# Redesigning an antibody Fv against replication protein A 14 kDa subunit B

The target was replication protein A 14 kDa subunit B, from Mesangiospermae.

Target sequence: MDTSNPAVFVNMELLRMYVGRKVRAVIQVIRSEGGVIIGKSTDEQQLVIKGTPPSFPLTTFVEVIGIADSNQSIRAEIWTNFGDTFDTYAYNQLCQLANGEYKHLFL

Starting Fv, numbered sequentially along each chain: VH: QVQLVQSGAEVKKPGASVKVSCKAFGYTFTKDSIHWVRQAPGQGLEWVGWIKPRNGRTNYAQKFQGRVTMTRDTSISTAYMELSRLRSDDTAVYYCARQRDTSFALDIWGQGTMVTVSS VL: DIQMTQSPSSVSASVGDRVTIACRASESIYDGLNWYQQRPGKAPQLLIYAADKLESGVPSRFSGSGSGTDFTLTINSLQPEDFATYYCQQSLGHPYTFGGGTKLEIK

In silico complex, binder last:
Amino acid sequence: MDTSNPAVFVNMELLRMYVGRKVRAVIQVIRSEGGVIIGKSTDEQQLVIKGTPPSFPLTTFVEVIGIADSNQSIRAEIWTNFGDTFDTYAYNQLCQLANGEYKHLFL
Amino acid sequence: QVQLVQSGAEVKKPGASVKVSCKAFGYTFTKDSIHWVRQAPGQGLEWVGWIKPRNGRTNYAQKFQGRVTMTRDTSISTAYMELSRLRSDDTAVYYCARQRDTSFALDIWGQGTMVTVSS
Amino acid sequence: DIQMTQSPSSVSASVGDRVTIACRASESIYDGLNWYQQRPGKAPQLLIYAADKLESGVPSRFSGSGSGTDFTLTINSLQPEDFATYYCQQSLGHPYTFGGGTKLEIK
Repeated sequence: MDTSNPAVFVNMELLRMYVGRKVRAVIQVIRSEGGVIIGKSTDEQQLVIKGTPPSFPLTTFVEVIGIADSNQSIRAEIWTNFGDTFDTYAYNQLCQLANGEYKHLFL
Repeated sequence: QVQLVQSGAEVKKPGASVKVSCKAFGYTFTKDSIHWVRQAPGQGLEWVGWIKPRNGRTNYAQKFQGRVTMTRDTSISTAYMELSRLRSDDTAVYYCARQRDTSFALDIWGQGTMVTVSS
Repeated sequence: DIQMTQSPSSVSASVGDRVTIACRASESIYDGLNWYQQRPGKAPQLLIYAADKLESGVPSRFSGSGSGTDFTLTINSLQPEDFATYYCQQSLGHPYTFGGGTKLEIK
């Protein structure tokens, strides 16, 4: 994975603005279907995660880092388990901050 | 029993506005999104948008952007859809429907509200 | 927008027949396909979600199959109460879009 540019923090609302860019998002894993993971974004929309899952079992909440390849999907390269509980409201506030007046601190 | 109950039929003139209500019973109103779908007489189903009752956020189909406003009152478990600058081709039955969290499907529908726009 | 094409637009069949209704998406929607039944003068009712999962309370004579772009609703042993219009709907991307409907008429 190219690490020369930091991944942009996104939820579903923000994802469409970063198609083609490296992003990071947290999802709730809902199911696997046809070689992808169907997840729920932290702002509660369906989000498709493409790419080979890691060899370790996924927890309920995972962070994915990868390329936003549509306004509804991420091709993930890095998966990080965040456990079975997660503060989605705080994460959405982080996304707003990271994409607002303090954007320069997250890039 | 889980159900959505909508306000009664409306007859409006072109250029007016209509506000349809959708009251939820039998589940935690703030847990699931409310979608609005319309059906013109003899026609298929058309998605208008959704509202998230928890925080009031909305998403509208582009066709309705600028004319539709979705709101809610969590104290009475009621969602609202207001459509302004009505045209005759807005004549339709307007449904509210709940999207169940993990299915991404509209599992409970209101009975529908007929909105007729005529001169 | 993801276009949903439904066929046939209408079908006449007898009680006890097997009826198959097709739905095609203009791009992959993975398993994000729902089926609804609408009886005359009534609101739609959910039959199948996530392409092949039967909604609680729906008779087992209804089944769904498919993934990606091609989906099928099957009614085994058609009953008189199955006279209705059937709609497929994709739930992957906004705007949500519906097929044009299939009117099932009982001979």

Every structure and every shift in binding described here was computed, not measured.

## Step 1. Light-chain Y30R

Let's begin with light-chain Tyr30, which lay against the target's Val36, Val48 and Lys50 and hydrogen-bonded to that lysine. Variant Y30R was predicted to preserve affinity, so the starting design remained the baseline.

Arginine kept only the Val48 contact. The pose shifted and the heavy chain traded some contacts for others, so gains may have offset losses.

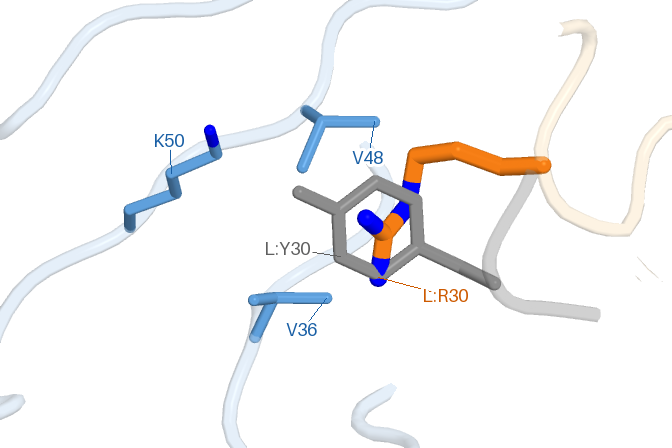
Light-chain Y30R, with the old side chain in gray, the new one in orange, and target Val36, Val48 and Lys50 in blue. Here and below, any dashes link polar atoms that lie close in one sampled model; the description keeps to bonds found in a majority of the models.

## Step 2. Heavy-chain S103G and light-chain H94F

Heavy-chain Ser103 had no lasting contact, while light-chain His94 packed against and hydrogen-bonded to target Gln45. This pair deserved a look, because it improved predicted binding, and it became the baseline.

In a shifted pose, the backbones of heavy-chain Gly103 and Asp101 bonded to target Lys40. Light-chain Phe94 still lay on Gln45, now bonding through its backbone. Glycine may have let its loop settle closer, though neither change was tested alone.

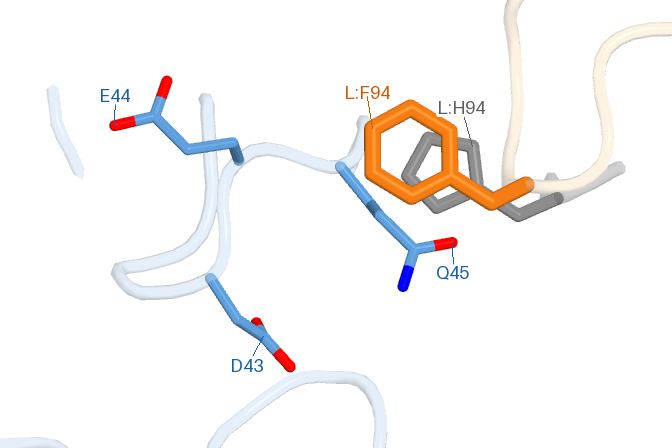
Light-chain H94F near target Asp43, Glu44 and Gln45, with the old binder laid onto the new pose.

## Step 3. Heavy-chain D101Y and F104T

Heavy-chain Asp101 hydrogen-bonded to target Gln28 and Lys40, and heavy-chain Phe104 rested on target Ile30, Lys40 and Gln46. Following these changes, predicted affinity fell sharply relative to the baseline, and both were dropped.

The complex could not be modelled reliably, leaving no new contacts to inspect. Threonine was perhaps too small to replace the ring, or tyrosine too bulky to replace aspartate.

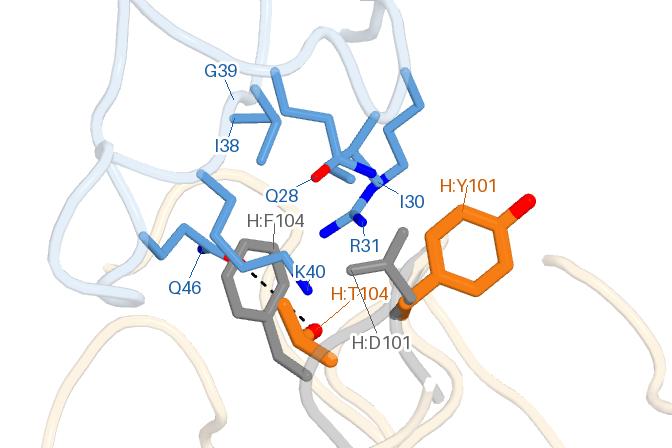
Heavy-chain F104T and D101Y, with target residues including Gln28, Ile30, Lys40 and Gln46.

## Step 4. Heavy-chain R100N with light-chain D31Y and G93R

The backbone of heavy-chain Arg100 bonded to target Lys40. Light-chain Asp31 formed a salt bridge with target Arg31, and light-chain Gly93 grazed target Gln45. Once the changes were introduced, the modelled interaction weakened, so the baseline stood.

Asn100 lost the Lys40 bond, Tyr31 lay on target Glu33 and Gly34, and Arg93 reached target Gln72. The new packing probably did not repay the lost polar contacts.

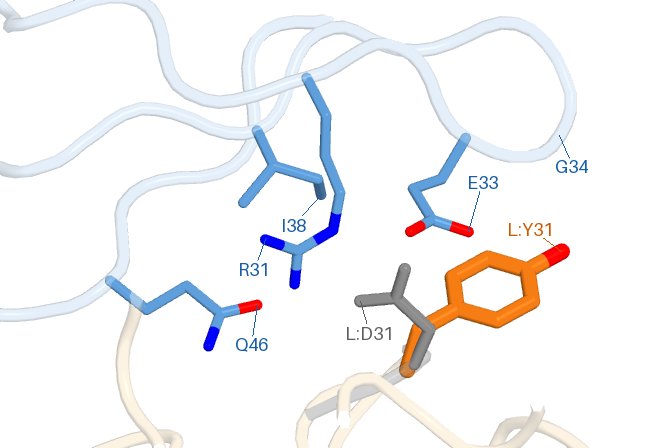
Light-chain D31Y, with target Arg31, Glu33 and Gly34.

## Step 5. Light-chain S28F

Light-chain Ser28 only brushed target Gln72. Variant S28F came out as affinity-preserving in the prediction and was not kept.

Phenylalanine found no consistent partner. A large hydrophobic side chain presumably offered little without a surface to cover.

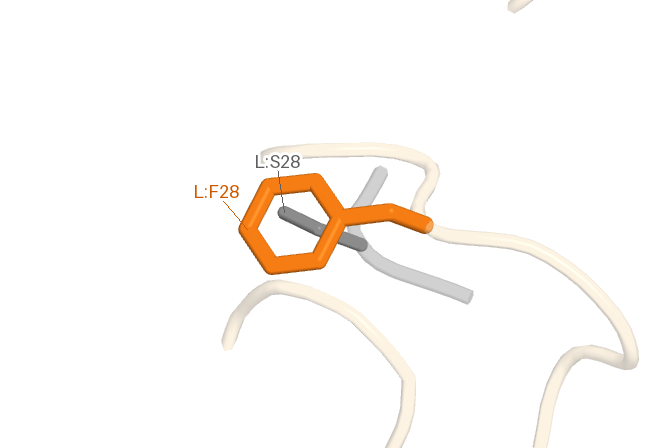
Light-chain S28F, with no target residue close enough to be drawn.

## Step 6. Light-chain Y30F

Back to light-chain Tyr30, which now rested on target Val48 and Lys50. Y30F merited attention because it improved computed binding, and it joined the baseline.

The ring now packed against target Ile38 and Val48. Only a hydroxyl had been removed, which suggested that this hydrophobic patch preferred a wholly nonpolar partner to the polar tip of tyrosine or arginine.

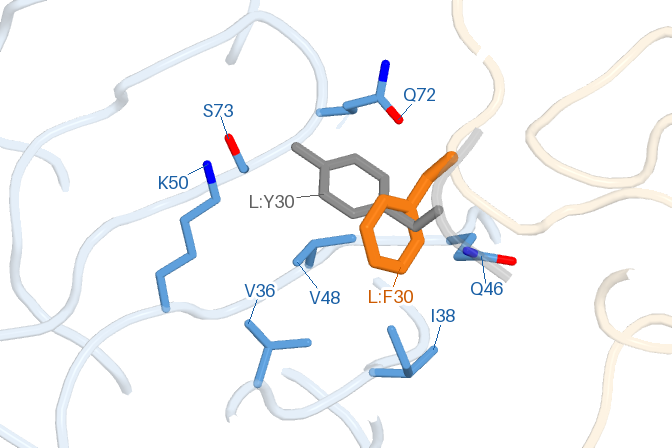
Light-chain Y30F, with target residues including Val36, Ile38, Val48 and Lys50.

## Step 7. Heavy-chain D101N and light-chain G32S

Heavy-chain Asp101 held target Gln28 and Lys40 through its backbone, and Gln28 through its side chain too. Light-chain Gly32 skimmed target Gln46. Against the baseline, predicted affinity decreased, and the pair was discarded.

Asn101 retained only the backbone bonds. Ser32 gained a hydrogen bond to Gln46, but light-chain Asp31 lost its own, so the serine may simply have displaced an existing partner. Either change could have carried the cost.

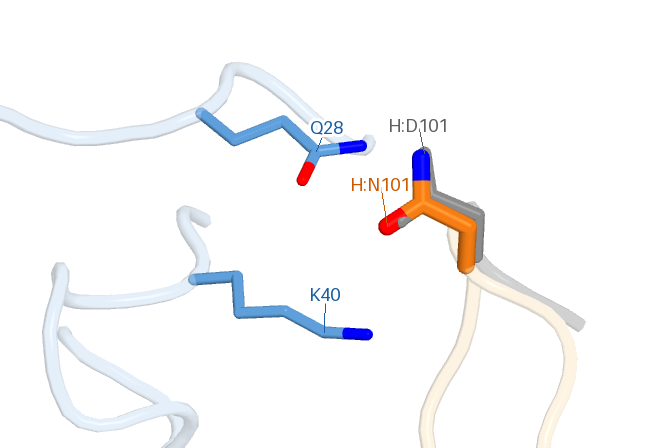
Heavy-chain D101N, with target Gln28 and Lys40.

## Step 8. Heavy-chain R57K and T102M

Heavy-chain Arg57 leaned on target Tyr89, and heavy-chain Thr102 scarcely reached target Gln28 and Ile30. With both changes in place, the predicted interaction persisted much as before, and neither was adopted.

Lys57 let go of the target, while Met102 packed against Gln28 and Ile30. The two effects may have cancelled, or both may have been small.

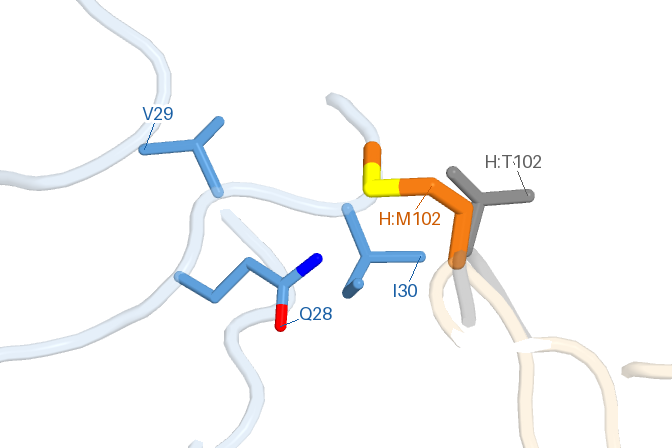
Heavy-chain T102M, with target Gln28, Val29 and Ile30.

## Step 9. Heavy-chain F104H with light-chain I29V and F94H

Heavy-chain Phe104 covered target Ile30, Lys40 and Gln46. Light-chain Ile29 grazed target Gln46 and Gln72, and light-chain Phe94 lay on target Glu44. The variant was predicted to be strongly affinity-lowering and was set aside.

His104 kept Lys40 and Gln46 but lost Ile30. Val29 stayed marginal, and His94 contacted target Glu44 and Gln45. A smaller, more polar ring at 104 was the likeliest cause, although it was not isolated.

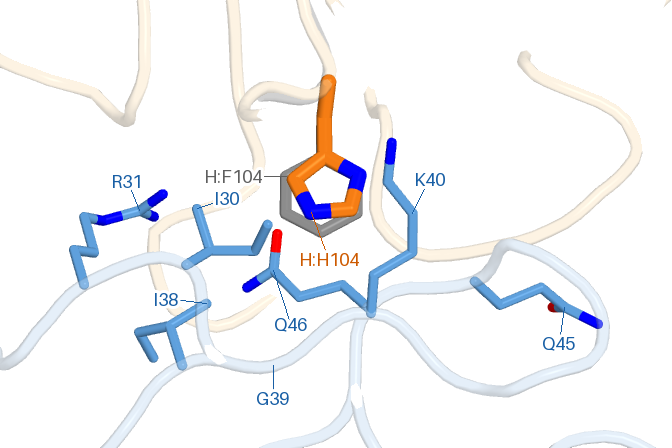
Heavy-chain F104H, with target residues including Ile30, Lys40 and Gln46.

## Step 10. Heavy-chain T102S and light-chain L92F

Heavy-chain Thr102 sat at the fringe of target Gln28 and Ile30. Light-chain Leu92 packed against target Gln46 and Gln72, with a backbone-to-backbone hydrogen bond to Gln46. The pair was instructive because it hardly moved predicted binding, and the baseline stayed.

Both new residues reproduced the old contacts. Position 92 seemed tolerant of a larger hydrophobic group, perhaps because its hydrogen bond needed no side chain.

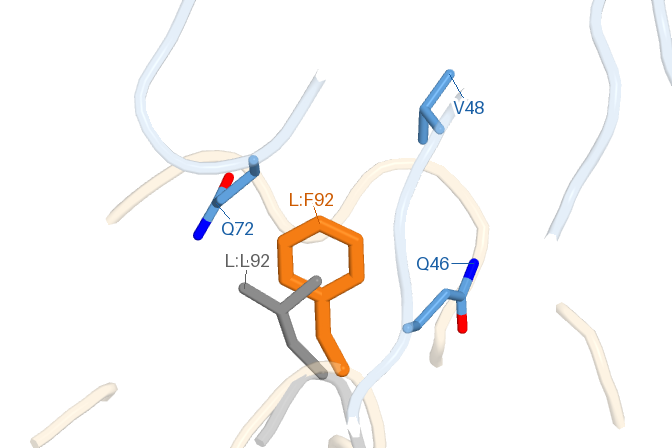
Light-chain L92F, with target Gln46, Val48 and Gln72.

## Step 11. Heavy-chain N55D and D101N with light-chain L92M

Heavy-chain Asn55 had no stable contact, heavy-chain Asp101 bonded to target Gln28 and Lys40, and light-chain Leu92 lay on target Gln46 and Gln72. Predicted affinity increased over the baseline, and all three changes were carried forward.

Asp55 just reached target Tyr89, Asn101 kept the backbone bonds, and Met92 matched leucine's contacts. The new bonds came from unchanged heavy-chain Arg57: a salt bridge to target Glu44, and hydrogen bonds to target Thr88 and the Thr42 backbone. Nearby Asp55 may have oriented that arginine, but no single change could be credited.

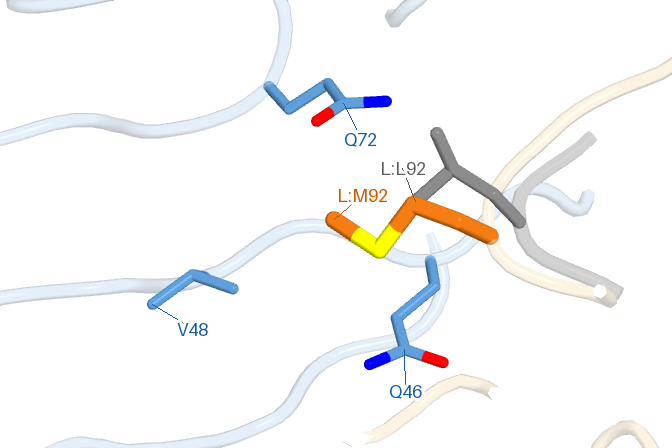
Light-chain L92M, with target Gln46, Val48 and Gln72.

## Step 12. Heavy-chain K52R and T102R with light-chain S28T

Heavy-chain Lys52 packed against target Glu44 and formed a salt bridge with it. Heavy-chain Thr102 brushed target Gln28, Ile30 and Lys40, as light-chain Ser28 did target Gln72. Once these changes went in, the computed interaction weakened, and none was retained.

Arg52 kept the salt bridge without the packing, Arg102 bonded to target Thr60, and Thr28 remained peripheral. Heavy-chain Arg57 lost its newly acquired bonds, possibly because a second arginine crowded it around Glu44.

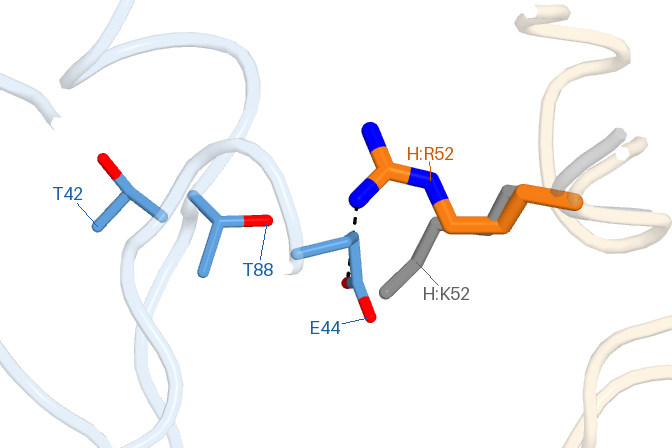
Heavy-chain K52R, with target Thr42, Glu44 and Thr88.

## Step 13. Heavy-chain N101S and F104I with light-chain S91Y

Heavy-chain Asn101 bonded to target Gln28 and Lys40, heavy-chain Phe104 sat on target Ile30, Lys40 and Gln46, and light-chain Ser91 skimmed Gln46. The prediction classed this variant as severely affinity-lowering, so the baseline held.

Ser101 lost the Lys40 bond, and Ile104 made only glancing contact with target Arg31 and Gln46, while Tyr91 packed against Gln46. Hydrophobicity alone apparently could not replace the flat ring at 104, though the other changes may have contributed.

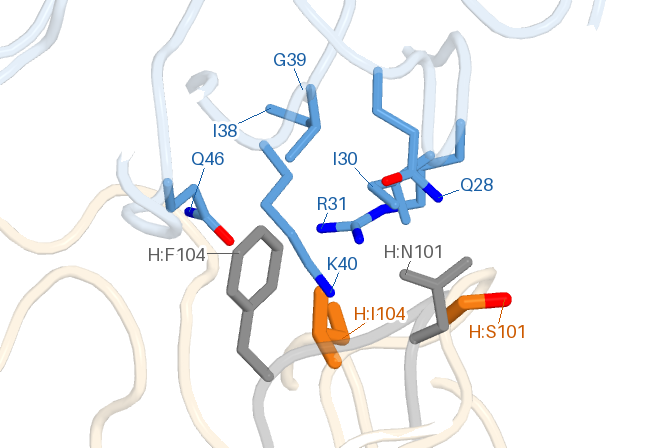
Heavy-chain F104I and N101S, with target residues including Gln28, Ile30, Lys40 and Gln46.

## Step 14. Light-chain S91A

Light-chain Ser91, lightly touching target Gln46, was then changed alone. S91A was worth noting because it left predicted binding about where it was. It was not taken up.

Alanine touched Gln46 just as lightly, and the backbone of light-chain Ser28 gained a bond to target Gln72. The hydroxyl at 91 appeared dispensable.

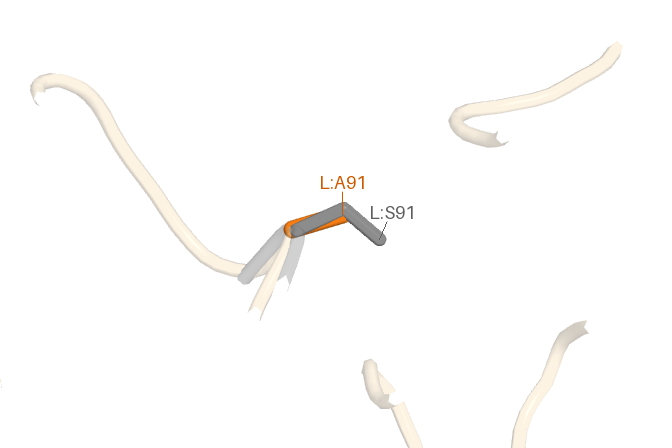
Light-chain S91A, with no target residue near enough to be drawn.

## Step 15. Heavy-chain D55N and R57K with light-chain D31G

Heavy-chain Asp55 grazed target Tyr89, while heavy-chain Arg57 engaged target Thr42, Glu44, Thr88 and Tyr89. Light-chain Asp31 paired with target Arg31 and Gln46. With the baseline as reference, expected affinity decreased, and the changes were dropped.

Asn55 packed against Tyr89, but Lys57 held nothing steadily, and Gly31 lost the salt bridge and hydrogen bond. Light-chain Phe30 also slipped off target Val36 and Ile38. R57K may have cost more than in step 8 because the arginine now had polar bonds to lose, but D31G was also a plausible cause.

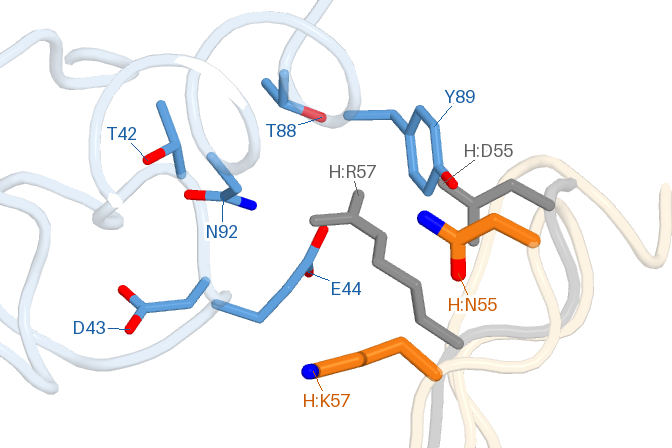
Heavy-chain R57K and D55N, with target residues including Thr42, Glu44, Thr88 and Tyr89.

## Step 16. Heavy-chain Q99K

Heavy-chain Gln99 made only faint contact with target Lys40. After Q99K was introduced, the modelled interaction held roughly the same strength, and the baseline was kept.

Lys99 merely brushed target Glu44, forming no salt bridge. Heavy-chain Asn101 and light-chain Phe94 gained contacts, while backbone bonds to target Lys40, Gln45 and Gln46 were lost, apparently an even exchange.

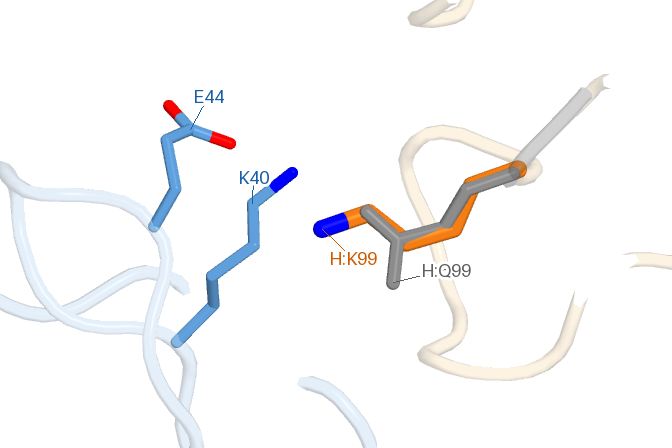
Heavy-chain Q99K, with target Lys40 and Glu44.

## What the predictions favored

The best design came from step 11 and was predicted to bind far better than the start, with a confidently modelled interface. It carried heavy-chain N55D, D101N and S103G, and light-chain Y30F, L92M and H94F.

Final sequence: VH: QVQLVQSGAEVKKPGASVKVSCKAFGYTFTKDSIHWVRQAPGQGLEWVGWIKPRDGRTNYAQKFQGRVTMTRDTSISTAYMELSRLRSDDTAVYYCARQRNTGFALDIWGQGTMVTVSS VL: DIQMTQSPSSVSASVGDRVTIACRASESIFDGLNWYQQRPGKAPQLLIYAADKLESGVPSRFSGSGSGTDFTLTINSLQPEDFATYYCQQSMGFPYTFGGGTKLEIK

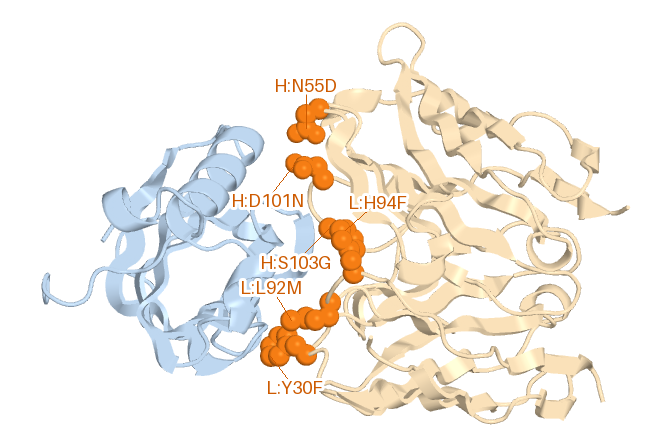
The whole final complex, with the target in pale blue, the binder in pale orange, and side chains that differ from the start as orange spheres.

So what did this target want? First, the predictions favored nonpolar rings: heavy-chain Phe104 over target Ile30, Lys40 and Gln46, and light-chain Phe30 over target Val36, Ile38 and Val48. Only the latter was established by a single change.

Second, they favored backbone hydrogen bonds, from heavy-chain Asn101 and the small Gly103 to target Lys40, and from light-chain Met92 and Phe94 to target Gln46 and Gln45. Position 92 accepted several hydrophobic side chains.

Third, they favored matched charges: heavy-chain Lys52 and Arg57 at target Glu44, perhaps supported by heavy-chain Asp55, and light-chain Asp31 at target Arg31.

Extra bulk at peripheral sites, such as light-chain 28 and heavy-chain 102, brought no predicted gain. The things to avoid, though always seen alongside other changes, were removing light-chain Asp31, disturbing the network around target Glu44 and, above all, replacing heavy-chain Phe104.